# Shaping a minibinder for a sulfate transporter STAS domain

Target, the STAS domain of high affinity sulfate transporter 1 from Stylosanthes hamata: QYPKAAQIPGMLIIRVDSAIYFSNSNYIKERILRWLIDEGAQRTESELPEIQHLITEMSPVPDIDTSGIHAFEELYKTLQKREVQLILANPGPVVIEKLHASKLTELIGEDKIFLTVADAVATY

Starting minibinder, 70 residues: DIFRGGRLVRARLDDVTAYLMPAEEDGRPRVELLVIHRDDKATFILTEEEAERFLERFPEFARAVERARQ

Predicted complex (target, then binder):
């Protein structure tokens, strides 16, 4: 159930498996935060470094609406308070366009958006 | 390579923004170019050489887009 063999110190990597619309955006945000909390506690017990980067793999996300954008803004702000950096990997053109229109790319930082998870991991 | 460090490639001047992303056409490597100007957008499929030239001349392109809007 838990993917762990390849835990990278200081990183939590999560894959979003659906479009992000008003019907599921809050659920997705809350699930990501729950994983962060659960994984953080497990790493503390194992004396591993605290999670500093949360990488969301977005290739399975074909679209996102304004509710999804707002959920990611709230996620970003919550992560910021926890000193966790939000990183996006492999967003498609439709998603990039909507992130641009909403200014979320500027909020997170253009340098936090990677073509692949592997590139993001290599950077941090 | 225009995708240095595996990061999203972005160019911006005034209200013209360009995003470049890896793509493929007929099994060949290509670059998908998304150009956004205000509420307008256009996409193009370029060779890597064309994408490099686009980036080099992006200021000329962006200014031309702004002039056409007048």
């Amino acid at each position: 159930q838990y993917p762990k063999a390849a835990q990278i110190p200081g990183m939590l990597i999560i894959r979003v498996d659906s479009a992000i619309y008003f019907s599921n955006s809050n659920y997705i945000k809350e699930r990501i935060l729950r994983w962060l909390i659960d994984e953080g506690a497990q790493r503390t017990e194992s004396e591993l470094p605290e999670i500093q980067h949360l990488i969301t793999e977005m290739s399975p996300v074909p679209d996102i609406d304004t509710s999804g954008i707002h959920a990611f803004e709230e996620l970003y702000k919550t992560l910021q308070k926890r000193e966790v950096q939000l990183i996006l990997a492999n967003p498609g053109p439709v998603v990039i366009e909507k992130l641009h229109a909403s200014k979320l790319t500027e909020l997170i930082g253009e340098d936090k958006i990677f073509l692949t998870v592997a590139d993001a991991v290599a950077t941090y | 390579d225009i995708f240095r460090g595996g990061r999203l490639v972005r160019a911006r001047l005034d209200d013209v923004t360009a995003y470049l992303m890896p793509a493929e056409e007929d099994g060949r490597p290509r670059v998908e170019l998304l150009v956004i100007h205000r509420d307008d957008k256009a996409t193009f499929i370029l060779t890597e050489e064309e994408a490099e030239r686009f980036l080099e001349r992006f200021p000329e392109f962006a200014r031309a887009v702004e002039r056409a809007r007048q």

The target site combines helical residues, including P93, I96, E97 and H100, with loop residues, including P91, G92, the acidic E110 and D111, and the hydrophobic I113, F114 and L115. All structures and binding outcomes here are computed rather than measured. Each mutant is made from and compared with the template, the best design so far, which is initially the starting sequence.

## 1. Y19H

Is the Y19H mutant a stronger binder?

Prediction: No, it is probably weaker. The substitution puts a smaller, more polar ring on binder strand 2. Neither design docks reliably, so contacts cannot explain the difference. The starting sequence remains the template.

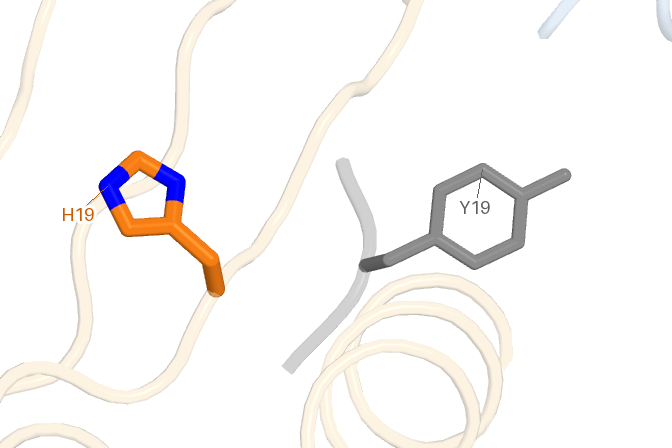
Y19H, with the old binder laid onto the new pose and no target residue near enough to draw; close-ups show old side chains gray, new ones orange and target residues blue. Only one of the repeated predictions is pictured each time, with dashes for its possible hydrogen bonds; only those that persist from model to model count as bonds in the text.

## 2. D14G

Is D14G an improvement over the template for binding the target?

Prediction: Yes, an improvement. The binder now adopts a defined pose, although its loop residue G14 makes no lasting target contact. The benefit may be indirect, arising from glycine's backbone freedom or the removal of a negative charge. D14G is carried forward.

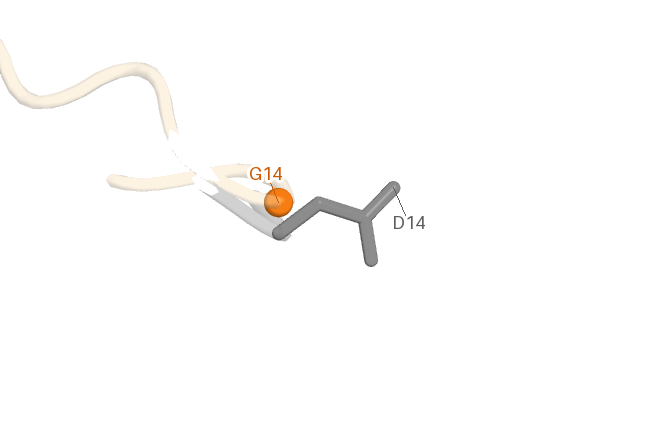
D14G, with no target residue near enough to draw.

## 3. I36N

Would I36N be considered an affinity-maturing change?

Prediction: No, it erodes affinity severely. On binder strand 3, I36 rests against target E97 and H100; with asparagine, the binder has no reliable placement. A polar amide probably cannot replace isoleucine's nonpolar packing against this helix. I36 stays.

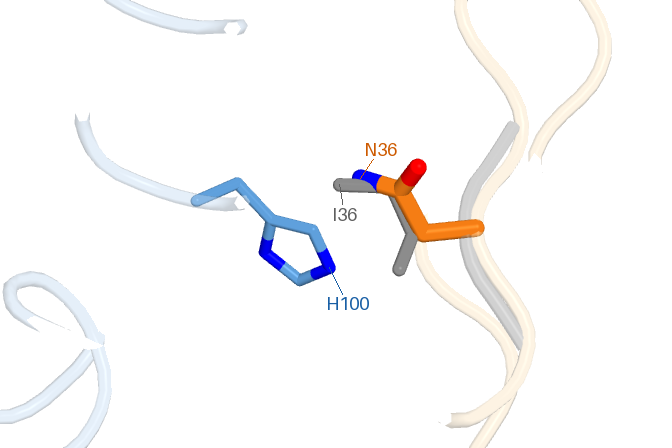
I36N with target H100, the old binder laid onto the new pose.

## 4. K41S

How would K41S change the binder's engagement with the target?

Prediction: It strengthens engagement slightly. Both lysine and serine at this strand 4 position touch target E97. Elsewhere, binder R12 gains a salt bridge to target E110, and binder L34 meets target P93. The shorter side chain may let the binder settle a little differently. K41S joins the template.

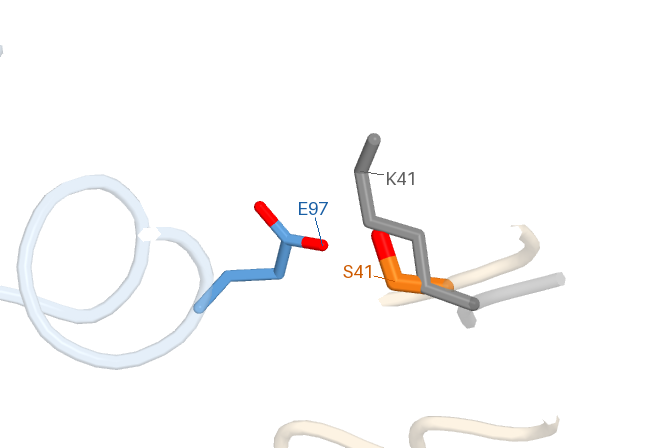
K41S beside target E97.

## 5. Y19S

What is the binding consequence of Y19S?

Prediction: Greatly reduced binding. In the template, Y19 lies against target I96 and H100 and hydrogen-bonds to H100. With serine, no dependable pose emerges. Serine keeps a hydroxyl but presumably lacks the reach and packing surface of the ring. Y19 stays.

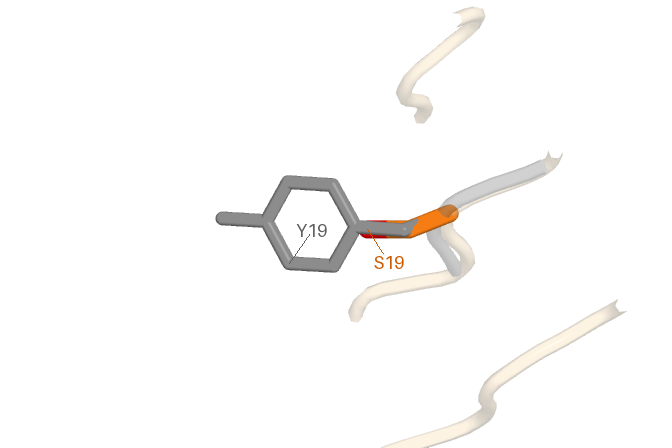
Y19S, the old binder laid onto the new pose, with no target residue near enough to draw.

## 6. R7Y

Claim: the R7Y mutant is a better binder than the template. Agree or disagree?

Prediction: Disagree; it binds far worse. Binder loop residue R7 hydrogen-bonds to the backbone of target D111 and lies along D111 and F114. The mutant's docking is uncertain. A rigid ring probably cannot mimic arginine's flexible stem and hydrogen-bonding tip. R7 stays.

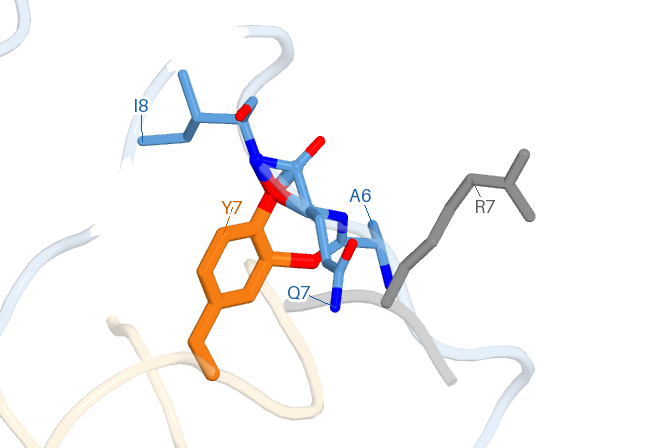
R7Y with target A6, Q7 and I8, the old binder laid onto the new pose.

## 7. Y19F

Is the Y19F mutant a stronger binder?

Prediction: No, it is much weaker. Phenylalanine retains the ring that meets target I96 and H100 in the template, yet the binder loses its defined pose. Only the hydroxyl is removed, which suggests that the hydrogen bond to H100 matters. The template keeps tyrosine.

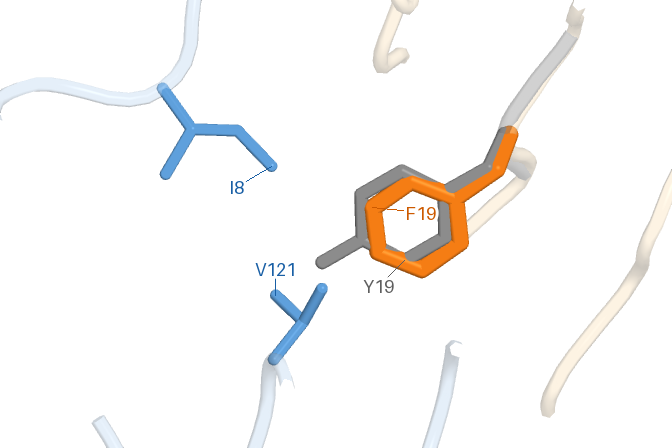
Y19F with target I8 and V121, the old binder laid onto the new pose.

## 8. R12K + M21F

Does R12K + M21F improve on the template for binding the target?

Prediction: Yes, a large improvement. On binder strand 2, M21 touches target P93 and I96, while F21 also reaches G92. A flat ring plausibly suits the exposed surface of glycine and proline. On strand 1, K12 has no stable target contact, giving up R12's salt bridge to E110, and binder L34 loses touch with target I96. This mutant alone cannot apportion credit between the substitutions. Both are carried forward.

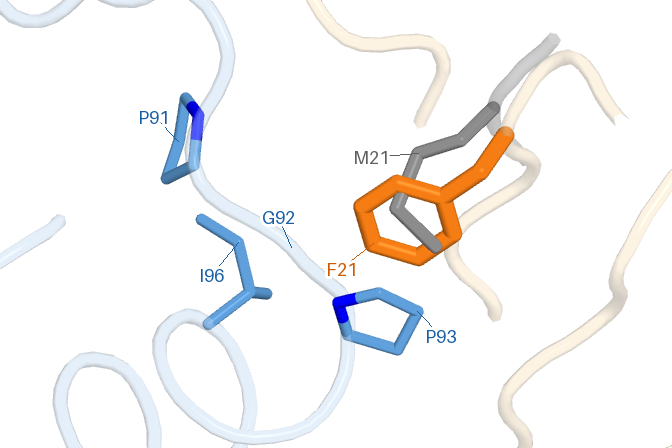
M21F beside target P91, G92, P93 and I96.

## 9. R7S + Y19R

Would R7S + Y19R count as affinity maturation?

Prediction: No, affinity falls sharply. The template uses R7 against target D111 and F114, and Y19 against target I96 and H100; the mutant has no trustworthy placement. Serine may be too short and arginine a poor stand-in for tyrosine, but their effects cannot be separated. Neither is kept.

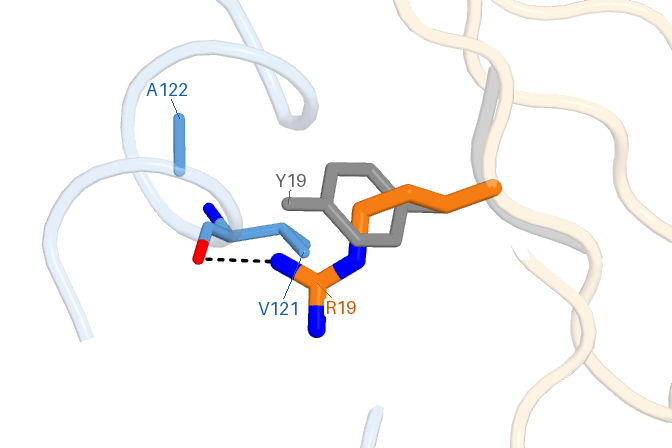
Y19R with target V121 and A122, the old binder laid onto the new pose.

## 10. R10K

How would R10K change engagement with the target?

Prediction: It weakens engagement greatly. On binder strand 1, R10 packs against target E110 and forms a salt bridge with it, whereas K10 makes no persistent contact. Binder E32 also leaves target P93. New contacts, from binder L8 to target P91 and L115 and from binder V9 to target E110, do not compensate. Positive charge alone seems insufficient, perhaps because arginine's longer reach and broad guanidinium group are needed. R10 stays.

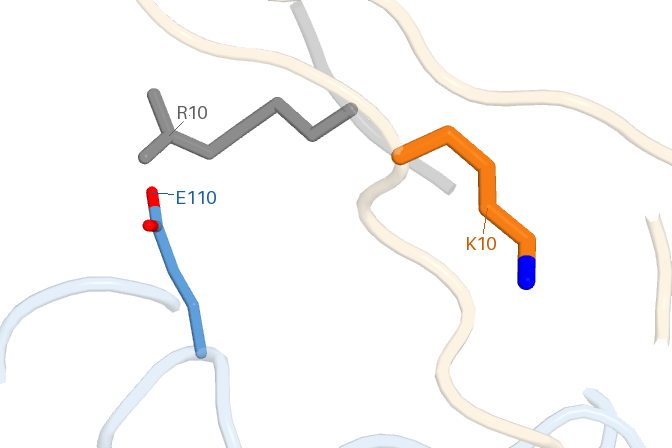
R10K with target E110.

## 11. F21M + R69N

What does F21M + R69N mean for binding?

Prediction: Greatly reduced binding. The binder gives up the ring covering target G92, P93 and I96 and no longer docks convincingly. R69, in binder helix 1, has no regular target contact in the template, making F21M the likelier cause, although an indirect effect of R69N is possible. Neither is kept.

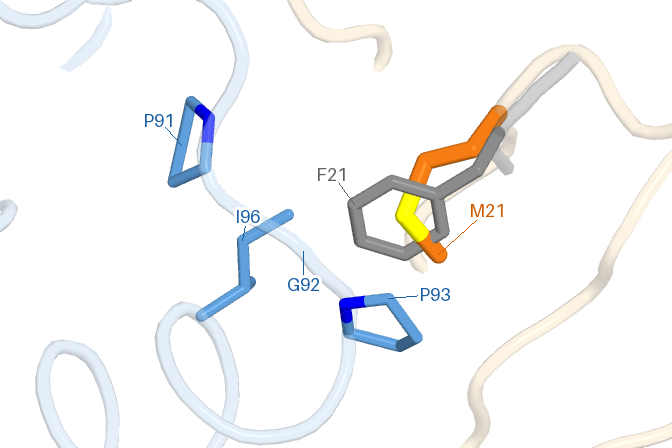
F21M from the double mutant, with target P91, G92, P93 and I96.

## 12. F21M

Claim: F21M alone gives a better binder than the template. Agree or disagree?

Prediction: Disagree; it binds much worse. M21 still touches target P93 and I96 but misses G92. Binder L34 regains target I96, while binder E32 loses target P93. Because K12 remains, this reversal isolates position 21 and supports phenylalanine as the main source of the gain in mutant 8. F21 stays.

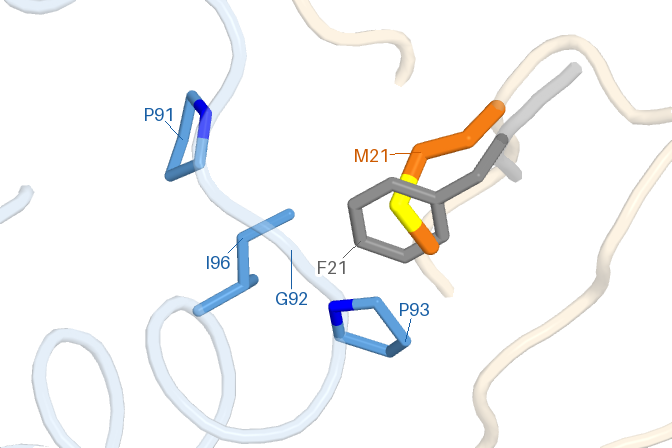
F21M beside target P91, G92, P93 and I96.

## 13. F21V

Is the F21V mutant a stronger binder?

Prediction: No, it is far weaker. Valine reaches target P93 but neither G92 nor I96. Binder L34 picks up contact with I96, and binder S41 loses the hydrogen bond it makes to target E97 in the current template. Together with methionine, valine suggests that this patch needs a broad ring as well as hydrophobicity. The template is unchanged.

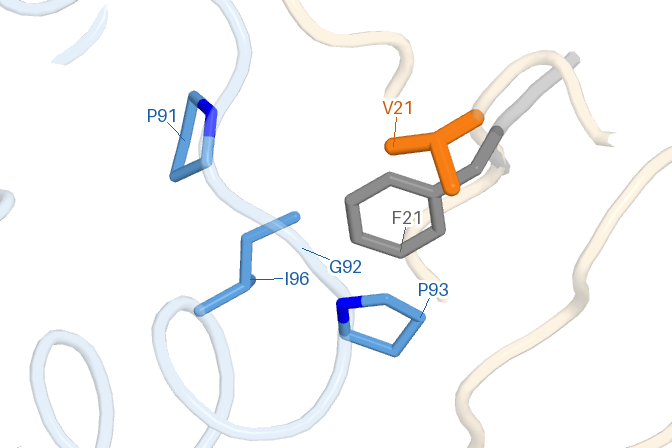
F21V with target P91, G92, P93 and I96.

## 14. Y19A

Is Y19A an improvement over the template for binding?

Prediction: No, it is a large step backward. Alanine removes both the ring that meets target I96 and H100 and the hydroxyl, leaving the pose unresolved. As with the other replacements here, the likely lesson is that tyrosine's packing and hydrogen bonding work together. Y19 stays.

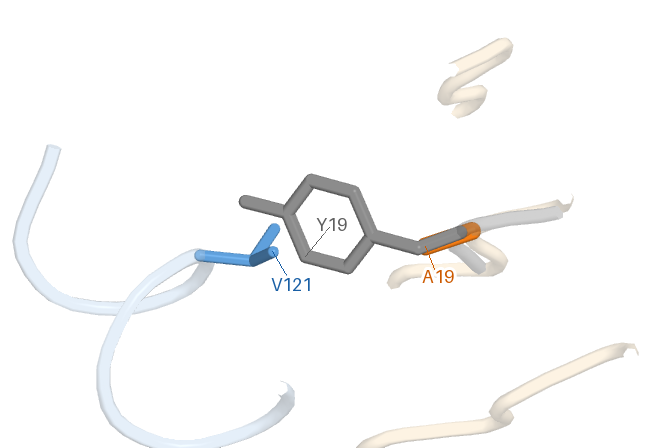
Y19A with target V121, the old binder laid onto the new pose.

## 15. A11P + E32R

Would A11P + E32R be considered affinity-maturing?

Prediction: No, it erodes affinity heavily. Neither alanine nor proline at binder position 11 holds a target contact, and R32 on strand 3 touches target P93 as E32 does. However, binder R10 loses its salt bridge to target E110. Proline may distort strand 1 next to R10, though the charge reversal at position 32 could also contribute. Neither is kept.

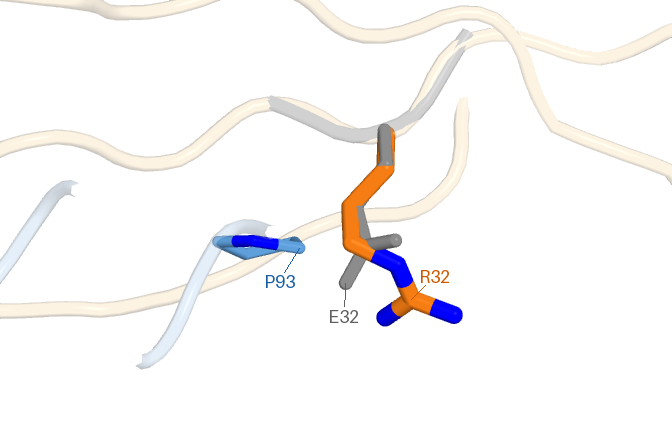
E32R beside target P93.

## The resulting design

The best design is mutant 8, which carries R12K + D14G + M21F + K41S. It has a confidently modelled interface and is predicted to bind far better than the start.

Final sequence: DIFRGGRLVRAKLGDVTAYLFPAEEDGRPRVELLVIHRDDSATFILTEEEAERFLERFPEFARAVERARQ

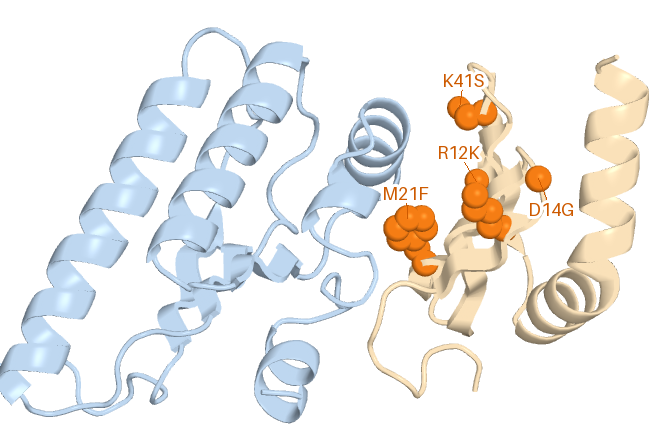
The final complex, with the target pale blue, the binder pale orange and side chains that differ from the start as orange spheres.

## What this target wants from a binder

Along the target surface from G92 to H100, the predictions favor aromatic and aliphatic side chains on the binder's strands. Phenylalanine at 21 covers target G92, P93 and I96, tyrosine at 19 combines packing with a hydrogen bond to target H100, and isoleucine at 36 meets target E97 and H100. Binder T17, E32 and L34 add packing, and a small, polar serine at 41 hydrogen-bonds to target E97.

Along the target loop from E110 to L115, the predictions favor arginine at binder positions 7 and 10, for the D111 backbone and the E110 side chain respectively. Binder G6 and L8 form backbone hydrogen bonds with target L115 and I113, and binder F3 and P22 rest against L115, though no substitution tests these positions. Away from the contacts, glycine is favored over aspartate at binder position 14.

The predictions argue against replacing binder Y19 or R7, removing the ring at 21, or putting a polar amide at 36, and more tentatively against proline beside R10. Even conservative substitutions such as Y19F and R10K carry a large predicted cost in binding.